Changing a nanobody against ferrous iron transport protein A

The target is ferrous iron transport protein A from Clostridia, a small protein associated with bacterial iron uptake. The site on it is a largely hydrophobic patch of beta strands, bordered by helices and loops, with charged residues around the rim.

The target sequence, which may be one domain of the protein, is: MVTNTVFSKYNDTVYIRAKERTALEHKKSLAFLPVGEKARVLSVENEGNMKRRLQDLGVIRDTEIGCVLDSISGDIKVYMIRGAYIAIRKSDAEQILLK

The starting nanobody is: QVQLVETGGGLVQAGGSLRLSCVASGGTFIIFVMGWFRQAPGKERDFVAGIAWSNGKTYYQDSVKGRFTISRDNAKNTVYLQMNSLKPEDTAVYYCKAMKVDPDDHLRVDIVWGRGTLVTVSS

A model of the two together, with the target as the first chain:
Amino acid sequence: MVTNTVFSKYNDTVYIRAKERTALEHKKSLAFLPVGEKARVLSVENEGNMKRRLQDLGVIRDTEIGCVLDSISGDIKVYMIRGAYIAIRKSDAEQILLK
Amino acid sequence: QVQLVETGGGLVQAGGSLRLSCVASGGTFIIFVMGWFRQAPGKERDFVAGIAWSNGKTYYQDSVKGRFTISRDNAKNTVYLQMNSLKPEDTAVYYCKAMKVDPDDHLRVDIVWGRGTLVTVSS
């Protein structure tokens, strides 16, 4: 049994797909939604307290989110979510995937 | 806690000019937009001019375009309103407004208003 060969092919395939998914997630995350544009949430990958707080604010699958304002540093953006302005740091917004 | 302090209001004759200033101070904050609103007697508070903090893009009410100029000084957290060719219809209390975030309390966006400064334009 060539365990190393089988796991290497599987691991390489999974690694390549995860790397491609990461590039797509970077491109299709809330963090990179341009000011003035809108999108719908695909999933919220944040964990723990942050996920709970985002969900309480209505950040869930199919919610429409508009990007409204940027900060000078680009570290925080303001979004329009269900009629409210919500500020989300880039690191947190990167884990909110868009359709 | 953030406070907005306006200065520069006063009495001026029609055709004259005034320059308003609004300084944001107090605590730690990130500004996203600042602007000016005004409230004439018996009327609702109306938008006058605004400026986006990150890129300096400006917005004006149609009735003040060409006469009023909004500008900012990022280092001083200050917004200015240069008001030229003033008309009696510009008489109002002018309020500074800011949208800001405390970087230590993410998700919460705060809207802050100044106390206002009176501008009276006599004929």

Residues are numbered sequentially along each chain, not by an antibody scheme. Every structure and every effect on binding here is a prediction model's judgment, not a measurement.

At the start, all three of the nanobody's binding loops reach the target. In CDR1, F32 and V33 meet the target around L69, and in CDR2, W53 and S54 lie along target D70 to I72. In CDR3, M99 and V109 cover target V78 and Y85, while L107 pairs its backbone with that of target A87. Each candidate is made from the baseline, meaning the best design so far, and is compared with it. All changes are in the binder.

The first candidate carries F32H in CDR1, and predicted affinity falls steeply. In the baseline, the phenylalanine nestles among target L69, D70, S71, I76, K77 and V78. Histidine keeps a flat ring but is smaller and more polar, which probably suits the aliphatic side chains there poorly. The model cannot place this candidate with confidence, so it offers no new contacts to interpret.

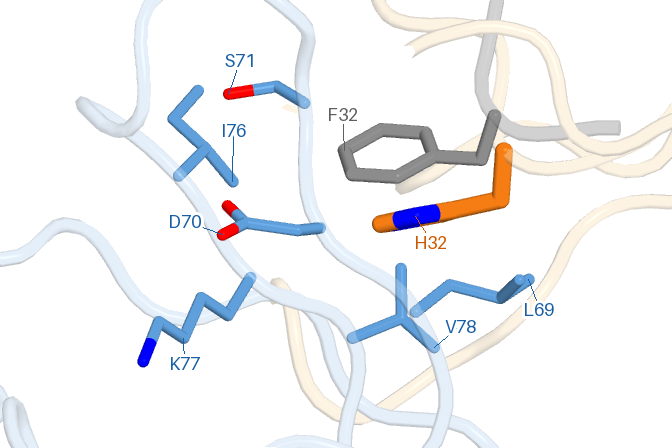
F32H overlaid on the baseline pose, with the old side chain in gray, the new one in orange, and target L69, D70, S71, I76, K77 and V78 in blue. Only one of the repeated predictions is pictured each time, with dashes for its possible hydrogen bonds; the text follows the consensus of the predictions, so the two can differ.

M99H, in CDR3, is strongly disfavored by the calculation. The methionine lies across target L69, V78 and Y85, and no reliable pose emerges with histidine. A flexible, nonpolar chain can presumably follow this strand surface in a way that a rigid, polar ring cannot.

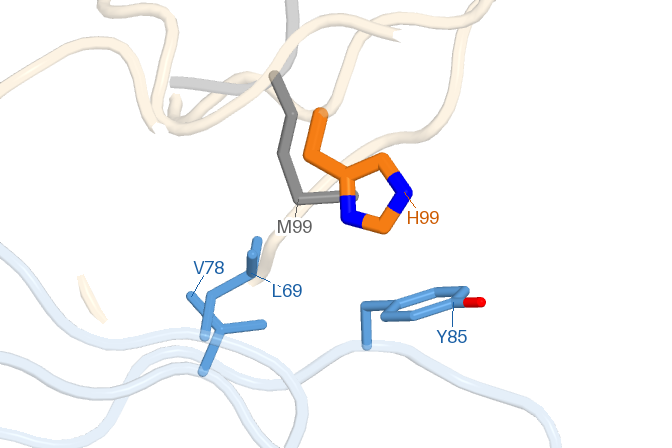
M99H beside target L69, V78 and Y85.

The next candidate combines S54R in CDR2 with P103N and L107Y in CDR3, and by the model it is far less likely to bind. In the baseline, binder S54 touches target D70 and S71, binder P103 makes a backbone hydrogen bond to target R89, and binder L107 leans on target R53. With all of these altered and the resulting complex uncertain, the loss cannot be assigned to any one change.

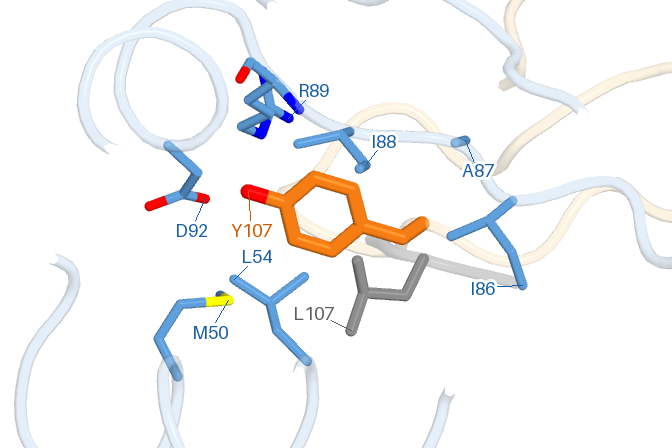
L107Y overlaid on the baseline pose, near target M50, L54, I86 to R89 and D92.

With F32L, computed binding goes down sharply. Leucine is hydrophobic like the ring it replaces, yet the model finds no convincing placement. This suggests that the surface around target L69, I76 and V78 needs the breadth or flatness of a ring as well as nonpolar character.

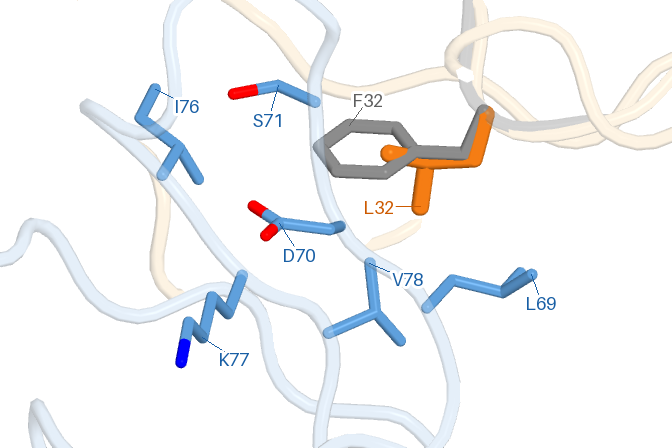
F32L on the baseline pose, among target L69 to S71 and I76 to V78.

F32A is predicted to be severely damaging. Alanine leaves only a methyl group where the ring spans from target L69 to V78. Most of that contact would presumably vanish, although the modelled complex is too uncertain to show it.

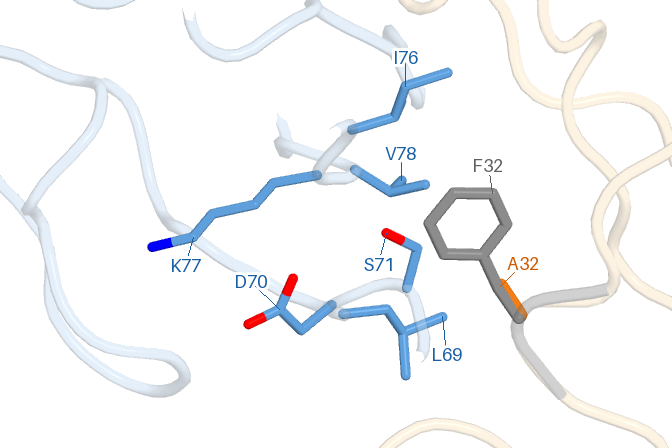
F32A superimposed on the baseline pose, with target L69 to S71 and I76 to V78.

The change V109L in CDR3 lowers predicted affinity. The valine sits against target V78, Y85, I86 and A87, and with leucine the pose becomes doubtful. Leucine is only one carbon larger, but it branches farther from the backbone. It may crowd a close fit, or support an extended backbone less well than valine does.

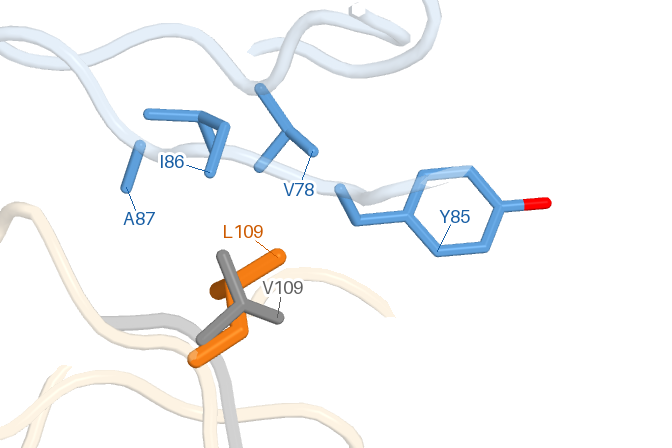
V109L facing target V78, Y85, I86 and A87.

The calculation strongly disfavors F32E and gives it no dependable pose. In the ring's place, glutamate would bring a negative charge among target L69, I76 and V78 and near the acidic D70. Burying a charge without a partner is costly, which may add to the penalty for losing the ring.

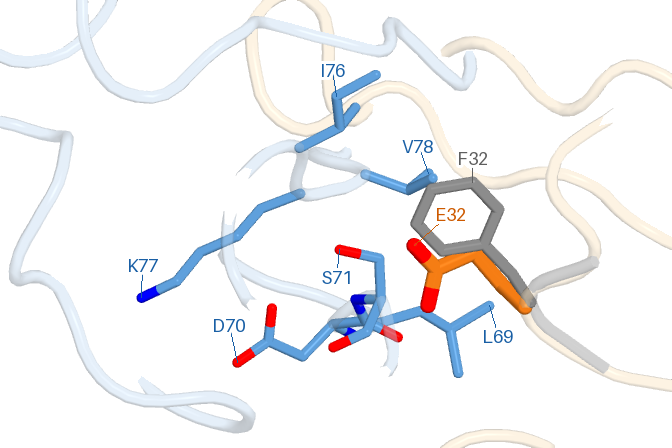
F32E laid onto the baseline pose, with target L69, D70, S71 and I76 to V78.

V101L, H106F and L107W come together in CDR3, and the candidate is less likely to bind, by the model. In the baseline, binder V101 only grazes target I76 and A87, and binder H106 is loosely near target M50, A87, R89 and D92. Binder L107 already rests on target R53. Larger hydrophobic residues can fill loose spaces, but this set yields no trustworthy structure, and the separate effects remain unknown.

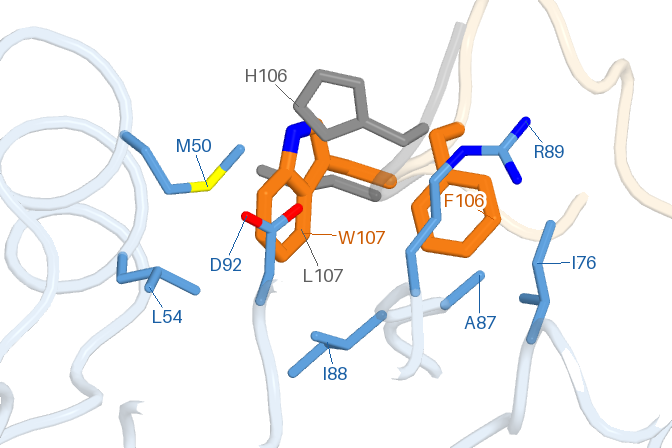
L107W and H106F on the baseline pose, near target M50, L54, I76, A87 to R89 and D92.

Combining W53R and S54P in CDR2 with V101T in CDR3 sends computed binding far down. The candidate gives up the tryptophan against target I72 and the serine beside target D70 and S71, and it adds polarity near target I76. Proline may also distort the loop. Any of these could contribute, and the model settles on no pose that would distinguish them.

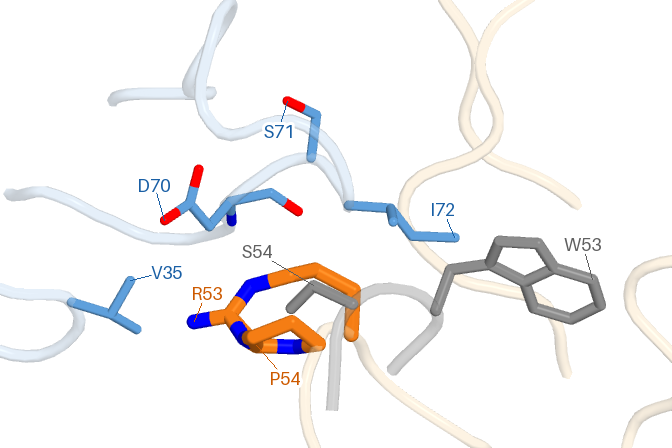
S54P and W53R overlaid on the baseline pose, with target V35, D70, S71 and I72.

W53Y on its own is predicted to be damaging. Tyrosine is still aromatic, but it offers target I72 a smaller and more polar surface than tryptophan does. That is only a possible explanation, since the candidate's placement is uncertain.

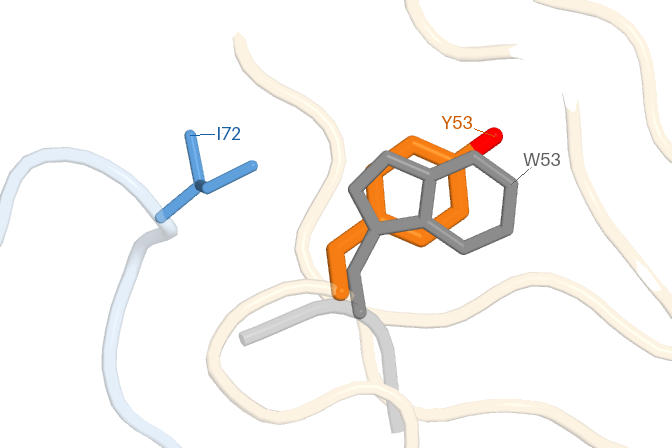
W53Y next to target I72.

With F32Y, predicted affinity falls a long way. The only addition is a hydroxyl at the tip of the ring, yet the model loses confidence in the complex. The space among target L69, I76 and V78 may have neither room nor a hydrogen-bond partner for it. The starting design is still the baseline.

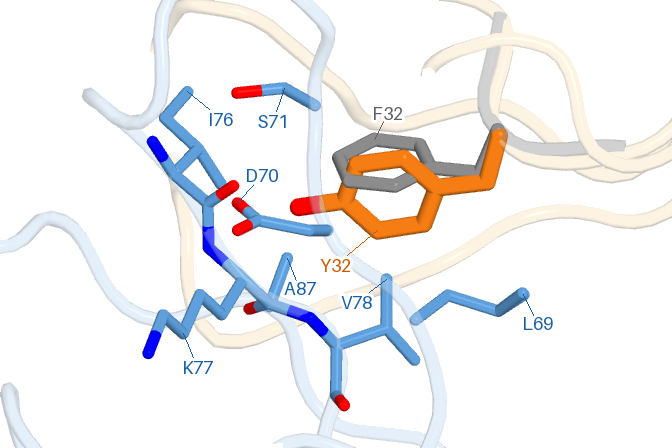
F32Y on the baseline pose, with target L69 to S71, I76 to V78 and A87.

With H106Y in CDR3, predicted affinity rises. Where histidine only brushes the target, tyrosine settles against M50, I88 and R89 and forms a hydrogen bond to D92. Its longer reach seems to suit this mixed surface, with the ring meeting nonpolar atoms and the hydroxyl finding a carboxylate. This candidate becomes the baseline.

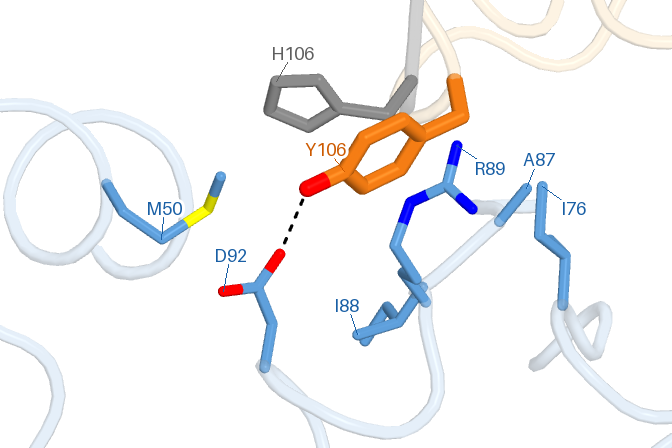
H106Y among target M50, I76, A87, I88, R89 and D92.

At the same position, Y106R is disfavored by the calculation. Arginine keeps contact with target M50 and R89 and forms a salt bridge with D92, while binder L107 gains contact with target I86. However, the arginine loses target I88 and puts its positive charge close to target R89. Those costs probably outweigh the salt bridge, a reminder to check all the neighbors of a new charge. Tyrosine stays.

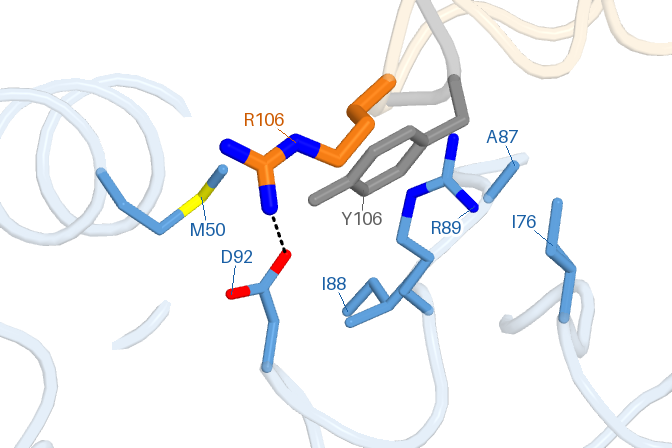
Y106R with target M50, I76, A87, I88, R89 and D92.

A candidate with V101M, P103S and the reversal Y106H is much less likely to bind, by the model. Binder M101 reaches target I76 as well as A87, S103 preserves the backbone hydrogen bond to target R89, and L107 picks up target I86. Against this, the histidine makes only glancing contact and lacks the bond to target D92. Binder F32 also loses target K77, and binder M99 loses target V78. Removing the tyrosine plausibly explains part of the drop, though the other changes may share in it.

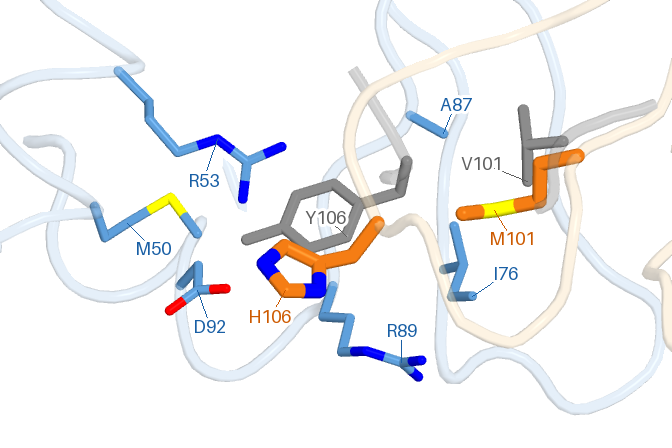
Y106H and V101M, with the baseline binder laid onto the new pose, near target M50, R53, I76, A87, R89 and D92.

F32Y is now made on the baseline containing Y106, and computed binding again goes down sharply. As before, no credible pose replaces the fit of phenylalanine around target L69 and V78. The added contacts in CDR3 apparently do not compensate for a hydroxyl here.

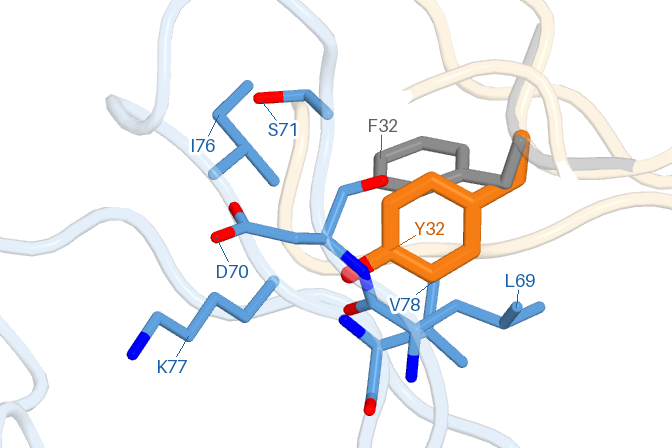
F32Y superimposed on the baseline pose, beside target L69 to S71 and I76 to V78.

The next candidate joins A52R in CDR2 with L107M and I111Q in CDR3, and the calculation favors it. Binder A52 hardly reaches target L69, whereas arginine lies against target V35 and forms a salt bridge with D70. Binder M107 retains the contacts with target M50 and R53 and the backbone pairing with A87, but not leucine's contact with L57. Binder Q111 skims target Y85, where isoleucine has no steady contact.

The pose also shifts. Binder S54 gains a hydrogen bond to target D70 and leaves S71, and binder Y106 gains target A87. Binder F32 and M99 lose target K77 and V78, respectively. Better polar pairing around target D70 is an appealing explanation, but no candidate isolates it. All three changes pass into the new baseline.

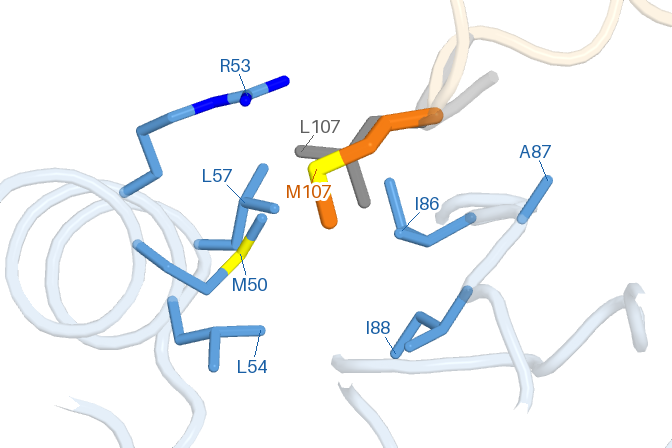
L107M, with the previous binder laid onto the new pose, among target M50, R53, L54, L57 and I86 to I88.

F32D is predicted to be highly damaging. The baseline ring touches target L69, D70, S71, I76 and V78, and with aspartate the model cannot seat the nanobody reliably. A short, charged side chain would cover little of this surface and might repel target D70.

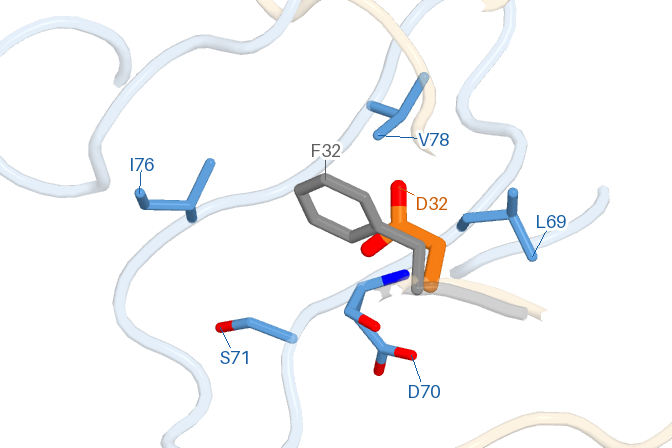
F32D on the baseline pose, with target L69, D70, S71, I76 and V78.

With K100V in CDR3, computed binding goes up. Neither lysine nor valine makes steady contact with the target, so direct contacts do not explain the result. Elsewhere, binder F32 regains target K77, V101 meets target A87, and M107 reaches target L57, while M99 loses target L69 and Y106 loses target A87. Valine may act indirectly by favoring a suitable loop shape. The change is carried forward.

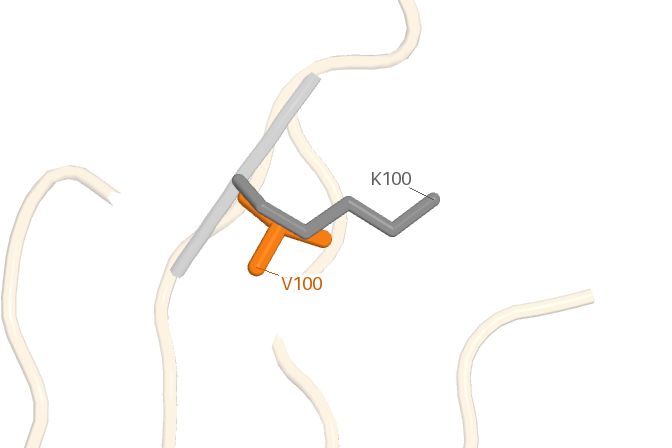
K100V, with no target residue close enough to be drawn.

The calculation heavily disfavors F32P. Of the target surface that phenylalanine covers, proline keeps only V78. Binder M107 gains target L54, but binder Y106 loses its hydrogen bonds to target R53 and the backbone of R89. The disturbance in CDR1 thus appears to spread across the interface, and phenylalanine stays.

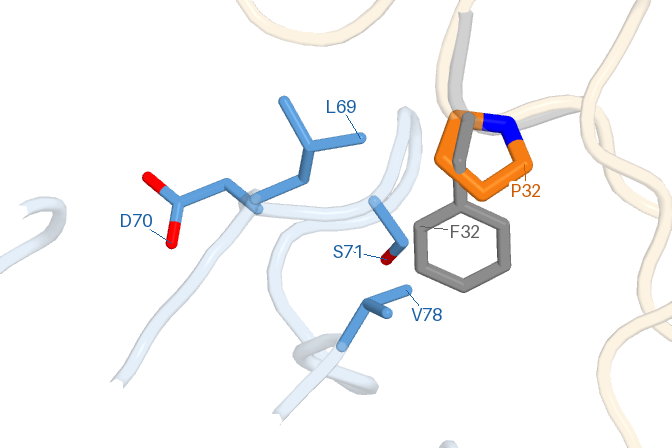
F32P, with the baseline binder laid onto the new pose, near target L69, D70, S71 and V78.

The best design overall carries A52R, K100V, H106Y, L107M and I111Q. By the model it is far more likely to bind than the starting nanobody, and its interface is predicted with confidence.

Its sequence is: QVQLVETGGGLVQAGGSLRLSCVASGGTFIIFVMGWFRQAPGKERDFVAGIRWSNGKTYYQDSVKGRFTISRDNAKNTVYLQMNSLKPEDTAVYYCKAMVVDPDDYMRVDQVWGRGTLVTVSS

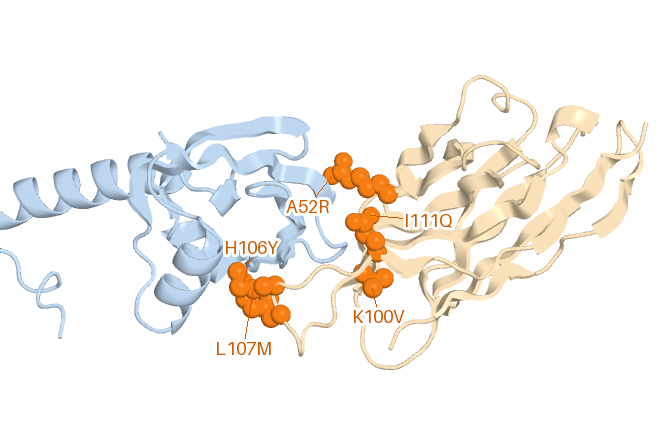
The whole final complex, with the target in pale blue, the binder in pale orange, and the side chains that differ from the start as orange spheres.

For this target, the predictions favor a closely fitted hydrophobic center. The clearest preference is for phenylalanine at binder position 32, against target L69, I76 and V78. Smaller, polar and charged replacements all fare much worse, as do even leucine and tyrosine. Nearby, methionine is preferred to histidine at binder position 99, by target Y85, and valine to leucine at 109, over target V78 and Y85 to A87. Binder position 107 pairs its backbone with target A87 and extends leucine or methionine toward the helix bearing target M50, R53 and L57.

At the rim, the predictions favor partners for the target's acidic residues. Tyrosine at binder position 106 bonds to target D92 while resting on I88 and R89. Binder R52 and S54 engage target D70, and binder Q111 meets target Y85, although R52, M107 and Q111 are supported only as a group. Valine is preferred to lysine at binder position 100 despite having no steady target contact. Tryptophan is preferred to tyrosine at 53 in the starting design, though it is not among the main final contacts.

The calculations argue against putting polar groups into the hydrophobic center, placing a positive charge beside target R89, and assuming that a chemically similar residue will fit where the packing is already close.